Biochemist: The site on this MobC family plasmid mobilization relaxosome protein is a long helical surface, rich in leucine and isoleucine but interrupted by charged and polar groups. A binder has to cover the greasy parts without stranding those groups away from water.

The target sequence is: MSTHRTDVRPVRKEITFSHDEWEQSRELYNLVKGGRGYATYMKFARDMLMHGSVHTVRVTTDPATFRPDIARIGNNINQIAHTANATGAITDEQAAELIEGMDRIRAILLDLHHDYTQAVTEGWH

The starting minibinder, 82 residues long, is: SPPSEEEIREAIRELAETGDGGALAEALLRLSPQRAVEVLLAALDASIARDPEAMKSPEAARAAIRGMRSLFRQLDRLLRRM

Structure prediction before any mutation:
């Protein structure tokens, strides 16, 4: 009986857990092992990695943390608008600042989109 | 009732071409926060796809500034809904 033929699975990786993470992982394994036929924890873990839901590890951002950035972007846009009205054109530097502002707004929206997508797809089978 | 996909597309086009975000703002009020984020991303991507050299003309710069102010206002409004 050779249930540990590592030659079939030559790639090895190490995962570390906190004590709480390990206990929760073991509790889940014990809960499902009989009903799902997992003879070992390692078989359970591989199946979860291969077929489980994917969570992007991202701290859910409190919308209030964006307010200083929002105020700064708004002020920069207003300053560029005043200068452009006075001169009748914008400089290469001012164009770059507008693009940077758009990129910053995009980054905020991508963070929000990710949080909503994660919330919708979050769940176990 | 939620806005149609054609209505959203036209509102995005108007913002990207002229900087006028009025139609987009009205459409966003009728969308869920999740859908509103997706639409704002699409509107921003349509604006970023513009040629940066075109923003050097005074008219293009004013349209870009107007569009950014509108997107910024809609982002702020969305964050307050959340």
């Amino acid at each position: 009986m050779s249930t540990h033929r590592t030659d079939v699975r030559p790639v090895r990786k190490e995962i570390t857990f906190s004590h709480d993470e390990w206990e929760q992982s073991r509790e889940l394994y014990n809960l499902v092992k009989g009903g799902r036929g997992y003879a070992t924890y390692m078989k359970f873990a591989r199946d979860m990695l291969m077929h489980g839901s994917v969570h992007t590890v991202r701290v859910t951002t409190d919308p209030a943390t964006f307010r200083p950035d929002i105020a700064r972007i708004g002020n920069n846009i207003n300053q560029i608008a005043h200068t452009a009205n006075a001169t009748g054109a914008i400089t290469d530097e001012q164009a770059a600042e507008l693009i940077e502002g758009m990129d910053r707004i995009r980054a905020i929206l991508l963070d929000l989109h990710h949080d909503y997508t994660q919330a919708v797809t979050e769940g176990w089978h | 009732s939620p806005p149609s996909e054609e209505e959203i597309r036209e509102a995005i086009r108007e913002l990207a071409e002229t900087g006028d975000g009025g139609a987009l703002a009205e459409a966003l009020l009728r969308l869920s926060p999740q859908r509103a984020v997706e639409v704002l991303l699409a509107a921003l991507d349509a604006s970023i796809a513009r040629d940066p050299e075109a923003m050097k003309s005074p008219e293009a710069a004013r349209a870009a500034i107007r569009g950014m102010r509108s997107l910024f206002r809609q982002l702020d409004r969305l964050l307050r809904r959340m």

Structural biologist: It meets the target mainly through its third and fourth helices. All the structures and binding changes here are computed, not measured.

Biochemist: The binder's Gln34, in helix 3, rests against target Tyr116. Does the Q34R variant hold on to the target more tightly?

Structural biologist: Seemingly not; its predicted grip stays similar. Arginine keeps the Tyr116 contact, probably through its hydrocarbon stem, while binder Arg50 comes near the like charge of target Arg106. The starting design remains the current lead.

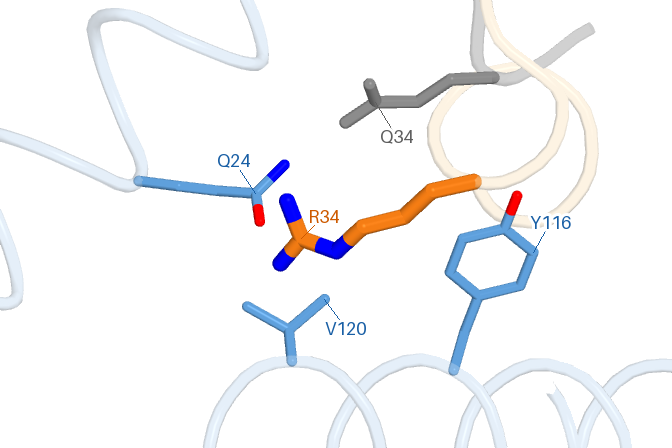
Q34R beside target Gln24, Tyr116 and Val120, with the old side chain gray, the new one orange and target residues blue. Only one of the repeated predictions is pictured each time, with dashes for its possible hydrogen bonds; a bond that most other predictions lack is treated as absent in the text.

Biochemist: Q34E puts the opposite charge by that tyrosine. What does it do to the strength of the complex?

Structural biologist: Nothing notable in the prediction, so glutamine stays. Glutamate also leans on target Tyr116, and binder Ile65 picks up target Ile80. Charge appears to matter little at position 34.

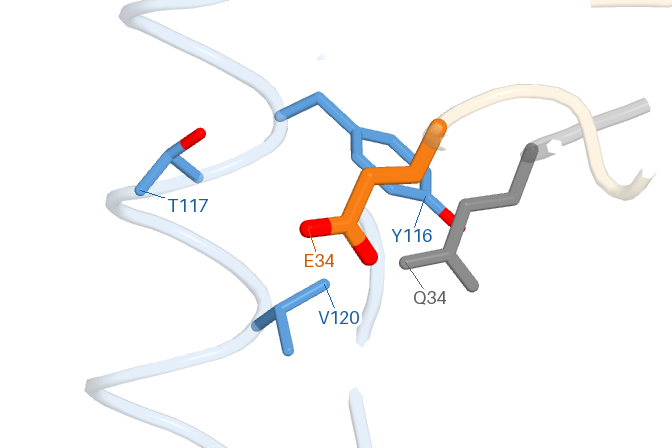
Q34E with target Tyr116, Thr117 and Val120.

Biochemist: Binder Ala61, in helix 4, touches Ile90 in a target loop. Give me a call on A61V: keep, cut, or indifferent?

Structural biologist: Indifferent; computed binding is flat. Valine adds target Gly88, and binder Arg62 hydrogen-bonds to the backbone of target Asn85, but these additions seem worth little. Alanine stays.

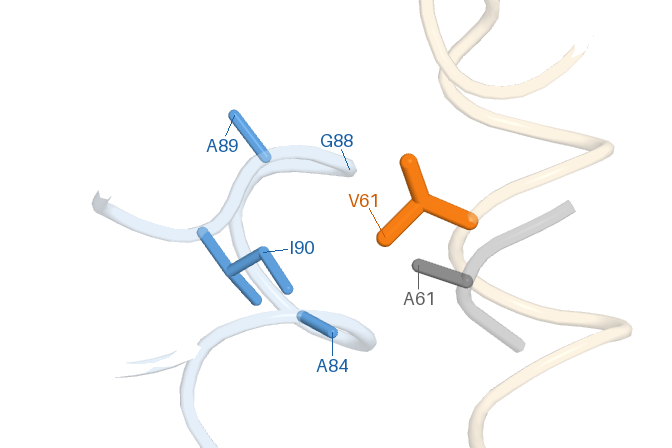
A61V with target Ala84, Gly88, Ala89 and Ile90.

Biochemist: Asp51, in the binder's helix 3, has no steady partner on the target. Any binding benefit from D51M?

Structural biologist: Yes, a predicted benefit, and this becomes the current lead. Methionine reaches target Ala95, Leu98 and Ile99, and binder Met55 meets target Ile90 and Asp92, though some contacts elsewhere lapse. A flexible nonpolar chain can probably cover a patch where a carboxylate would be costly to bury.

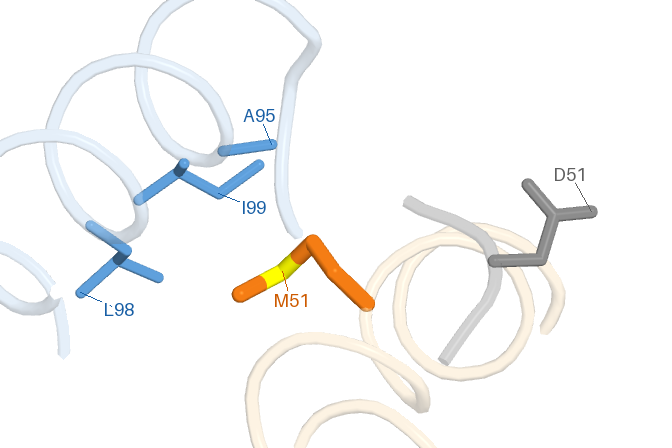
D51M with target Ala95, Leu98 and Ile99, the old binder overlaid on the new pose.

Biochemist: In the same helix, Val37 touches target Leu109 and His113, and Leu44 touches target Met102, Ile105 and Arg106. Does V37M with L44Y confer improved recognition of the target?

Structural biologist: No; modelled recognition is unaffected, and neither is kept. The methionine lies against target Leu112, His113 and Tyr116, the tyrosine against Met102, Ile105 and Leu109. The larger residues may simply trade contacts, or their effects may cancel.

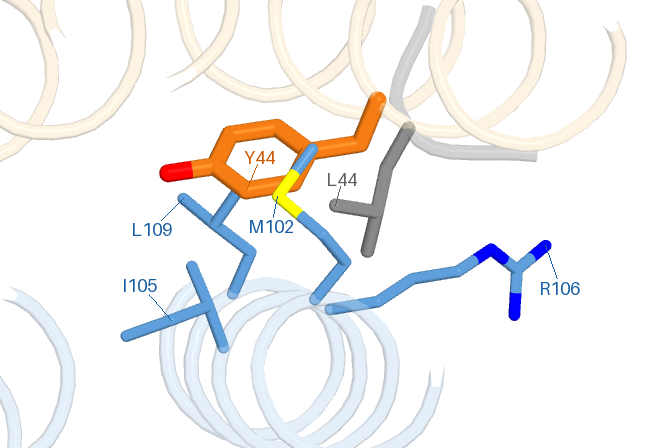
L44Y with target Met102, Ile105, Arg106 and Leu109.

Biochemist: Binder Leu71, in helix 4, only grazes target Met102. Is L71I an improvement or a regression over the current lead?

Structural biologist: Neither; predicted binding is on par, so leucine stays. Isoleucine meets Met102 more fully, and binder Leu40, Phe72 and Leu79 add contacts. Exchanging these similarly greasy isomers probably changes burial too little to matter.

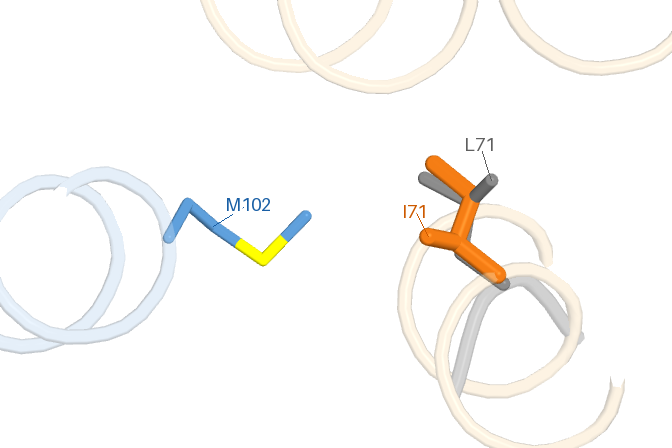
L71I with target Met102.

Biochemist: Binder Gln34 sits against target Tyr116, while Gln74 in helix 4 has no lasting target contact. Does Q34R with Q74E hold on more tightly?

Structural biologist: Seemingly not; the expected grip is similar, and the pair is dropped. The arginine only brushes target His113 and Thr117, the glutamate finds no partner, and binder Met82 gains target Leu112. Neither substituted position seems to bear much load.

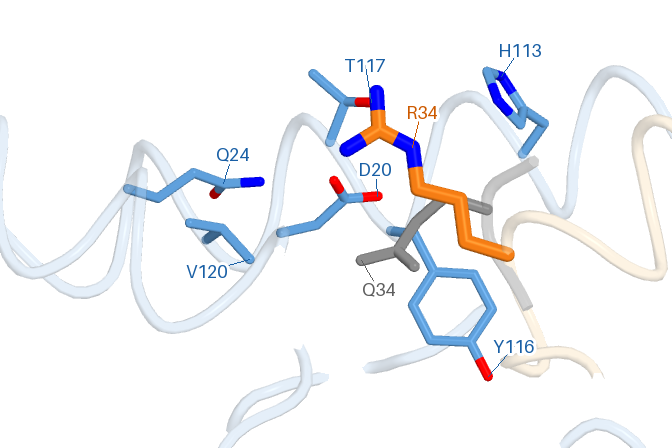
Q34R with target His113, Tyr116, Thr117 and nearby residues.

Biochemist: The current lead's Met51 covers target Ala95, Leu98 and Ile99. What does M51Q do to the strength of the complex?

Structural biologist: Weakens it greatly, by prediction. Glutamine touches target Ile99 and Met102 but leaves Ala95 and Leu98, and binder Met55 loses target Asp92. Since glutamine is about methionine's size, the likely problem is its polar amide on a nonpolar patch, which also fits aspartate's poorer showing. Methionine stays.

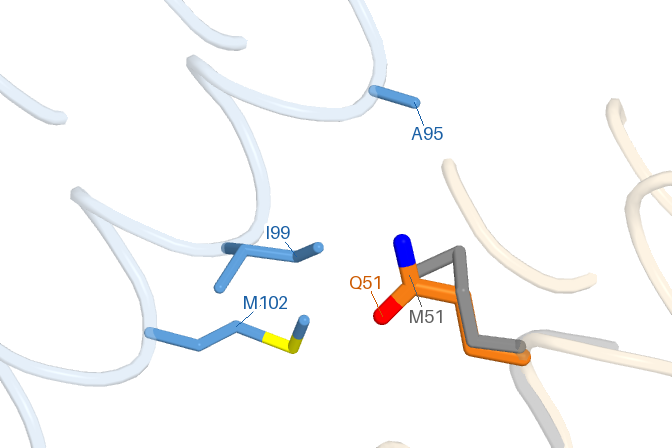
M51Q with target Ala95, Ile99 and Met102, the old binder overlaid on the new pose.

Biochemist: Binder Val37 contacts target Leu109 and His113. Your call on V37A: keep, cut, or indifferent?

Structural biologist: Cut; predicted binding worsens. Alanine retains His113 but no longer reaches Leu109. Methionine also gave up Leu109 in the earlier pair, but found other partners, so alanine probably offers too little nonpolar surface.

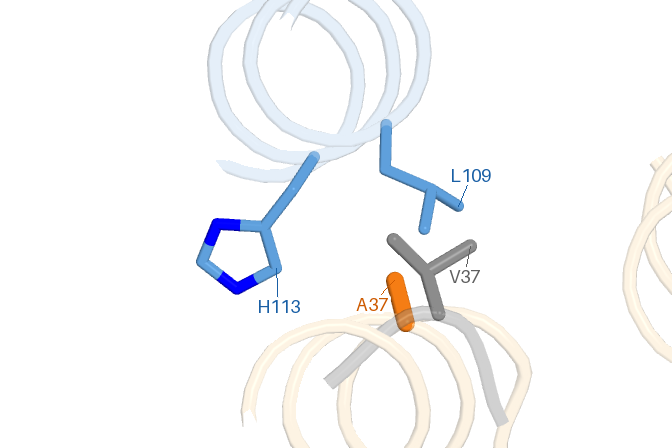
V37A with target Leu109 and His113.

Biochemist: Leu79, late in the binder's helix 4, lies against target Pro63, Arg67 and Ile70. Any binding benefit from L79Y?

Structural biologist: None. It's a predicted liability, so leucine stays. Tyrosine keeps Pro63 and Ile70 and exchanges Arg67 for target Phe66, while binder Met82 gains target Leu112. The contacts don't explain the loss, though a rigid ring with a hydroxyl may fit less comfortably.

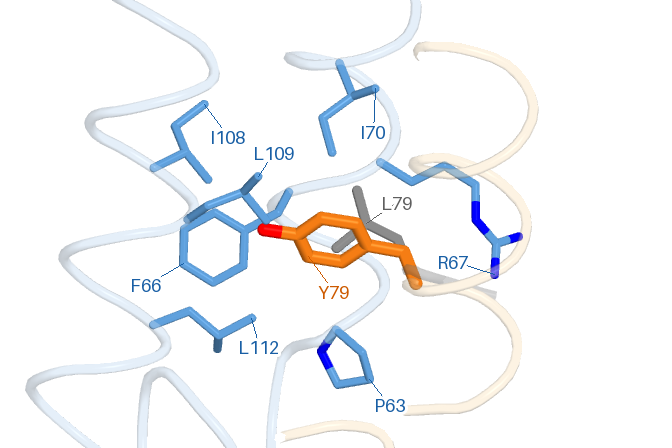
L79Y with target Pro63, Phe66, Arg67 and Ile70.

Biochemist: Binder Glu38, in helix 3, touches and hydrogen-bonds to target His113, and binder Ala61 touches target Ile90. Does E38Q with A61F confer improved recognition?

Structural biologist: No, computed recognition worsens, and both are discarded. Glutamine stays against His113 without the hydrogen bond. Phenylalanine spreads over target Ala81, Ala84 and Ile90, but binder Pro58 and Ile65 lose contacts with the target loop. The missing bond, crowding by the ring, or both could be responsible.

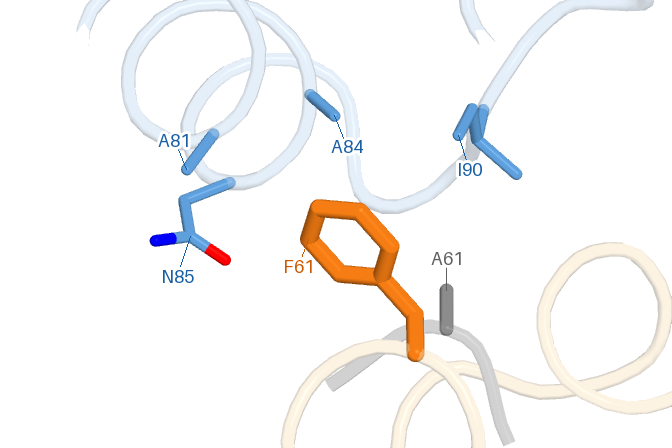
A61F with target Ala81, Ala84, Asn85 and Ile90.

Biochemist: Binder Ala54, in helix 3, just skims target Ile90. Is A54I an improvement or a regression over the current lead?

Structural biologist: A regression in modelled binding, so alanine stays. Isoleucine settles against Ile90, but among other shifts, binder Met51 loses target Ala95 and binder Leu41 loses target Arg106. The added bulk may disturb how the helix sits.

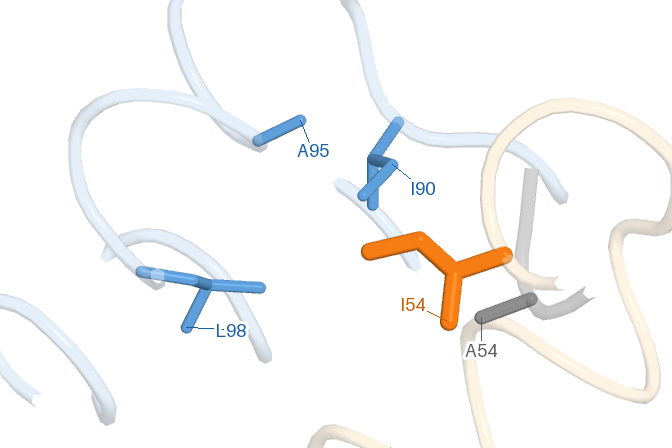
A54I with target Ile90, Ala95 and Leu98.

Biochemist: In binder helix 4, Ala61 meets target Ile90, and Phe72 lies across target Ile73, Gly74, Ile77 and Ile105. Does A61G with F72S hold on more tightly?

Structural biologist: Seemingly yes; its predicted grip improves, and both enter the current lead. Each new residue makes only glancing contact, but binder Leu40, Arg69 and Leu75 gain target Leu109, Ile77 and Ile108, respectively. Less bulk may let the helices seat better, though neither substitution can be credited alone.

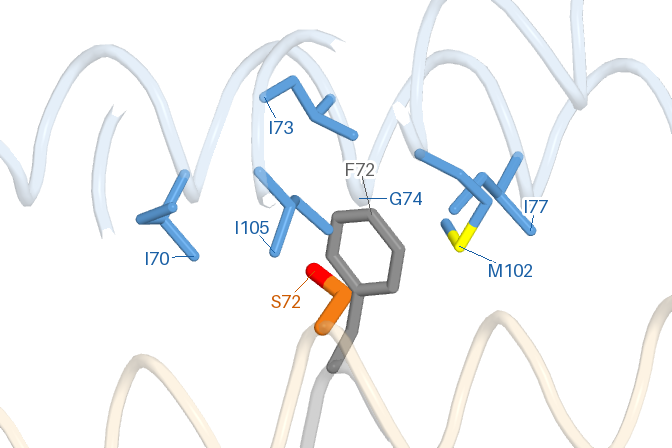
F72S with target Ile70, Ile73, Gly74, Ile77 and Ile105.

Biochemist: Binder Gln34 still rests on target Tyr116. What does Q34K do to the strength of the complex?

Structural biologist: Nothing notable is predicted, and glutamine stays. Lysine keeps the same contact, suggesting that any of these long polar side chains can lie beside the ring.

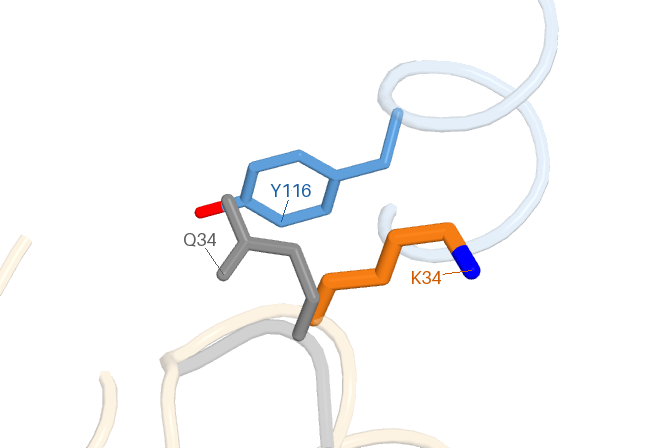
Q34K with target Tyr116.

Biochemist: Binder Leu44 contacts target Met102, Ile105 and Arg106. Give me a call on L44V: keep, cut, or indifferent?

Structural biologist: Keep; computed binding improves, making this the current lead. Valine retains only Met102, so the contacts don't explain the gain. A compact residue may suit the present fit, but tyrosine was tolerated alongside V37M in an earlier background, so smaller is not a general rule.

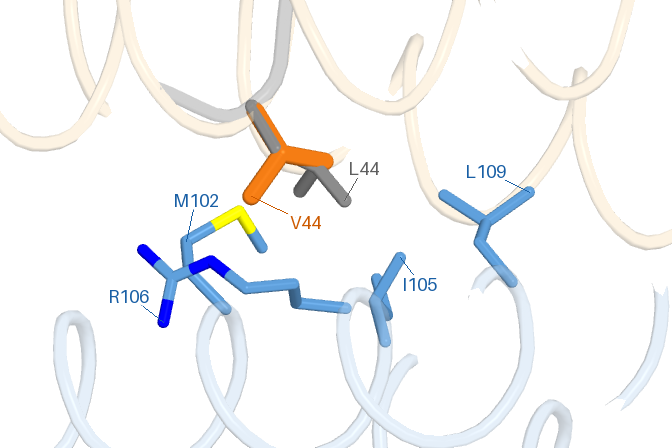
L44V with target Met102, Ile105, Arg106 and Leu109, the old binder overlaid on the new pose.

Biochemist: Binder Met68, in helix 4, nestles against target Leu98 and Met102. Any binding benefit from M68L?

Structural biologist: None. It's a liability in the prediction, so methionine stays. Leucine keeps those partners and adds target Ile77 and Gly101, yet farther along, binder Leu79 loses target Arg67 and binder Met82 loses target Pro63. A branched side chain may shift the helix where flexible methionine adapts.

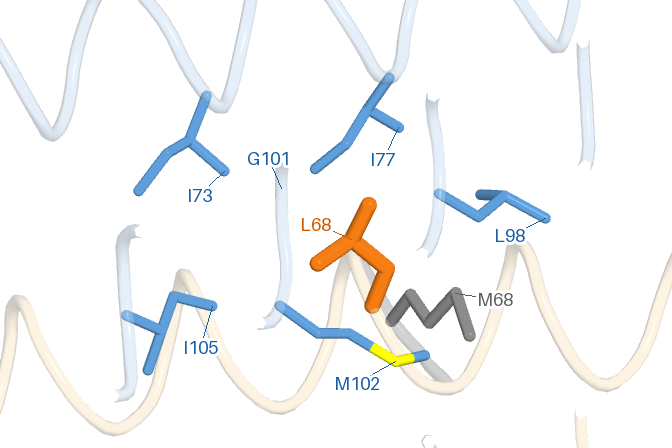
M68L with target Ile77, Leu98, Gly101 and Met102.

Biochemist: Which design ranks best overall?

Structural biologist: The one carrying L44V, D51M, A61G and F72S. Its predicted binding is far better than the start's, and its interface is modelled with confidence.

Its sequence is: SPPSEEEIREAIRELAETGDGGALAEALLRLSPQRAVEVLLAAVDASIARMPEAMKSPEAGRAAIRGMRSLSRQLDRLLRRM

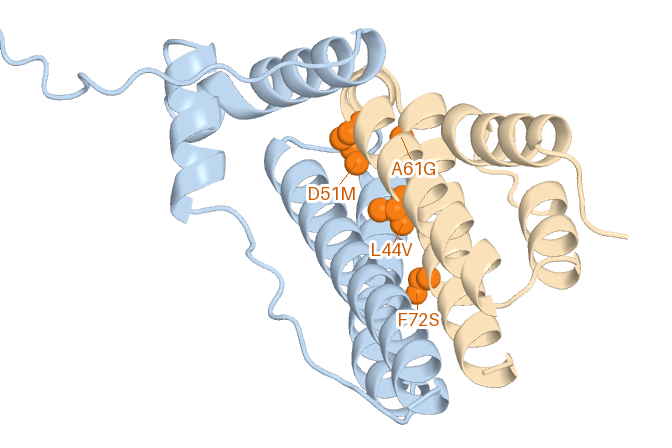
The whole final complex, target pale blue and binder pale orange, with side chains that differ from the start as orange spheres.

Biochemist: So what does this target want from a binder?

Structural biologist: The predictions favor a nonpolar face of moderately sized side chains. The clearest preference is methionine at binder position 51, over target Ala95, Leu98 and Ile99. They also favor binder Val37 by target Leu109, compact Val44 and flexible Met68 by target Met102, and Leu79 by target Pro63 and Ile70. Glycine at 61 and serine at 72 are favored as a pair.

Polar links accompany that face: binder Glu38 and Arg69 hydrogen-bond to target His113 and Asn78, and binder Asp45 and Asp76 form salt bridges with target Arg106 and Arg67, though no variant isolates their worth. Binder position 34 accepts either charge.

On the binder, the predictions advise against aspartate or glutamine at 51, alanine at 37, isoleucine at 54, leucine at 68, tyrosine at 79, and E38Q combined with A61F. A side chain that touches more of the target is not necessarily favored; how the two helices sit as a whole seems to matter more.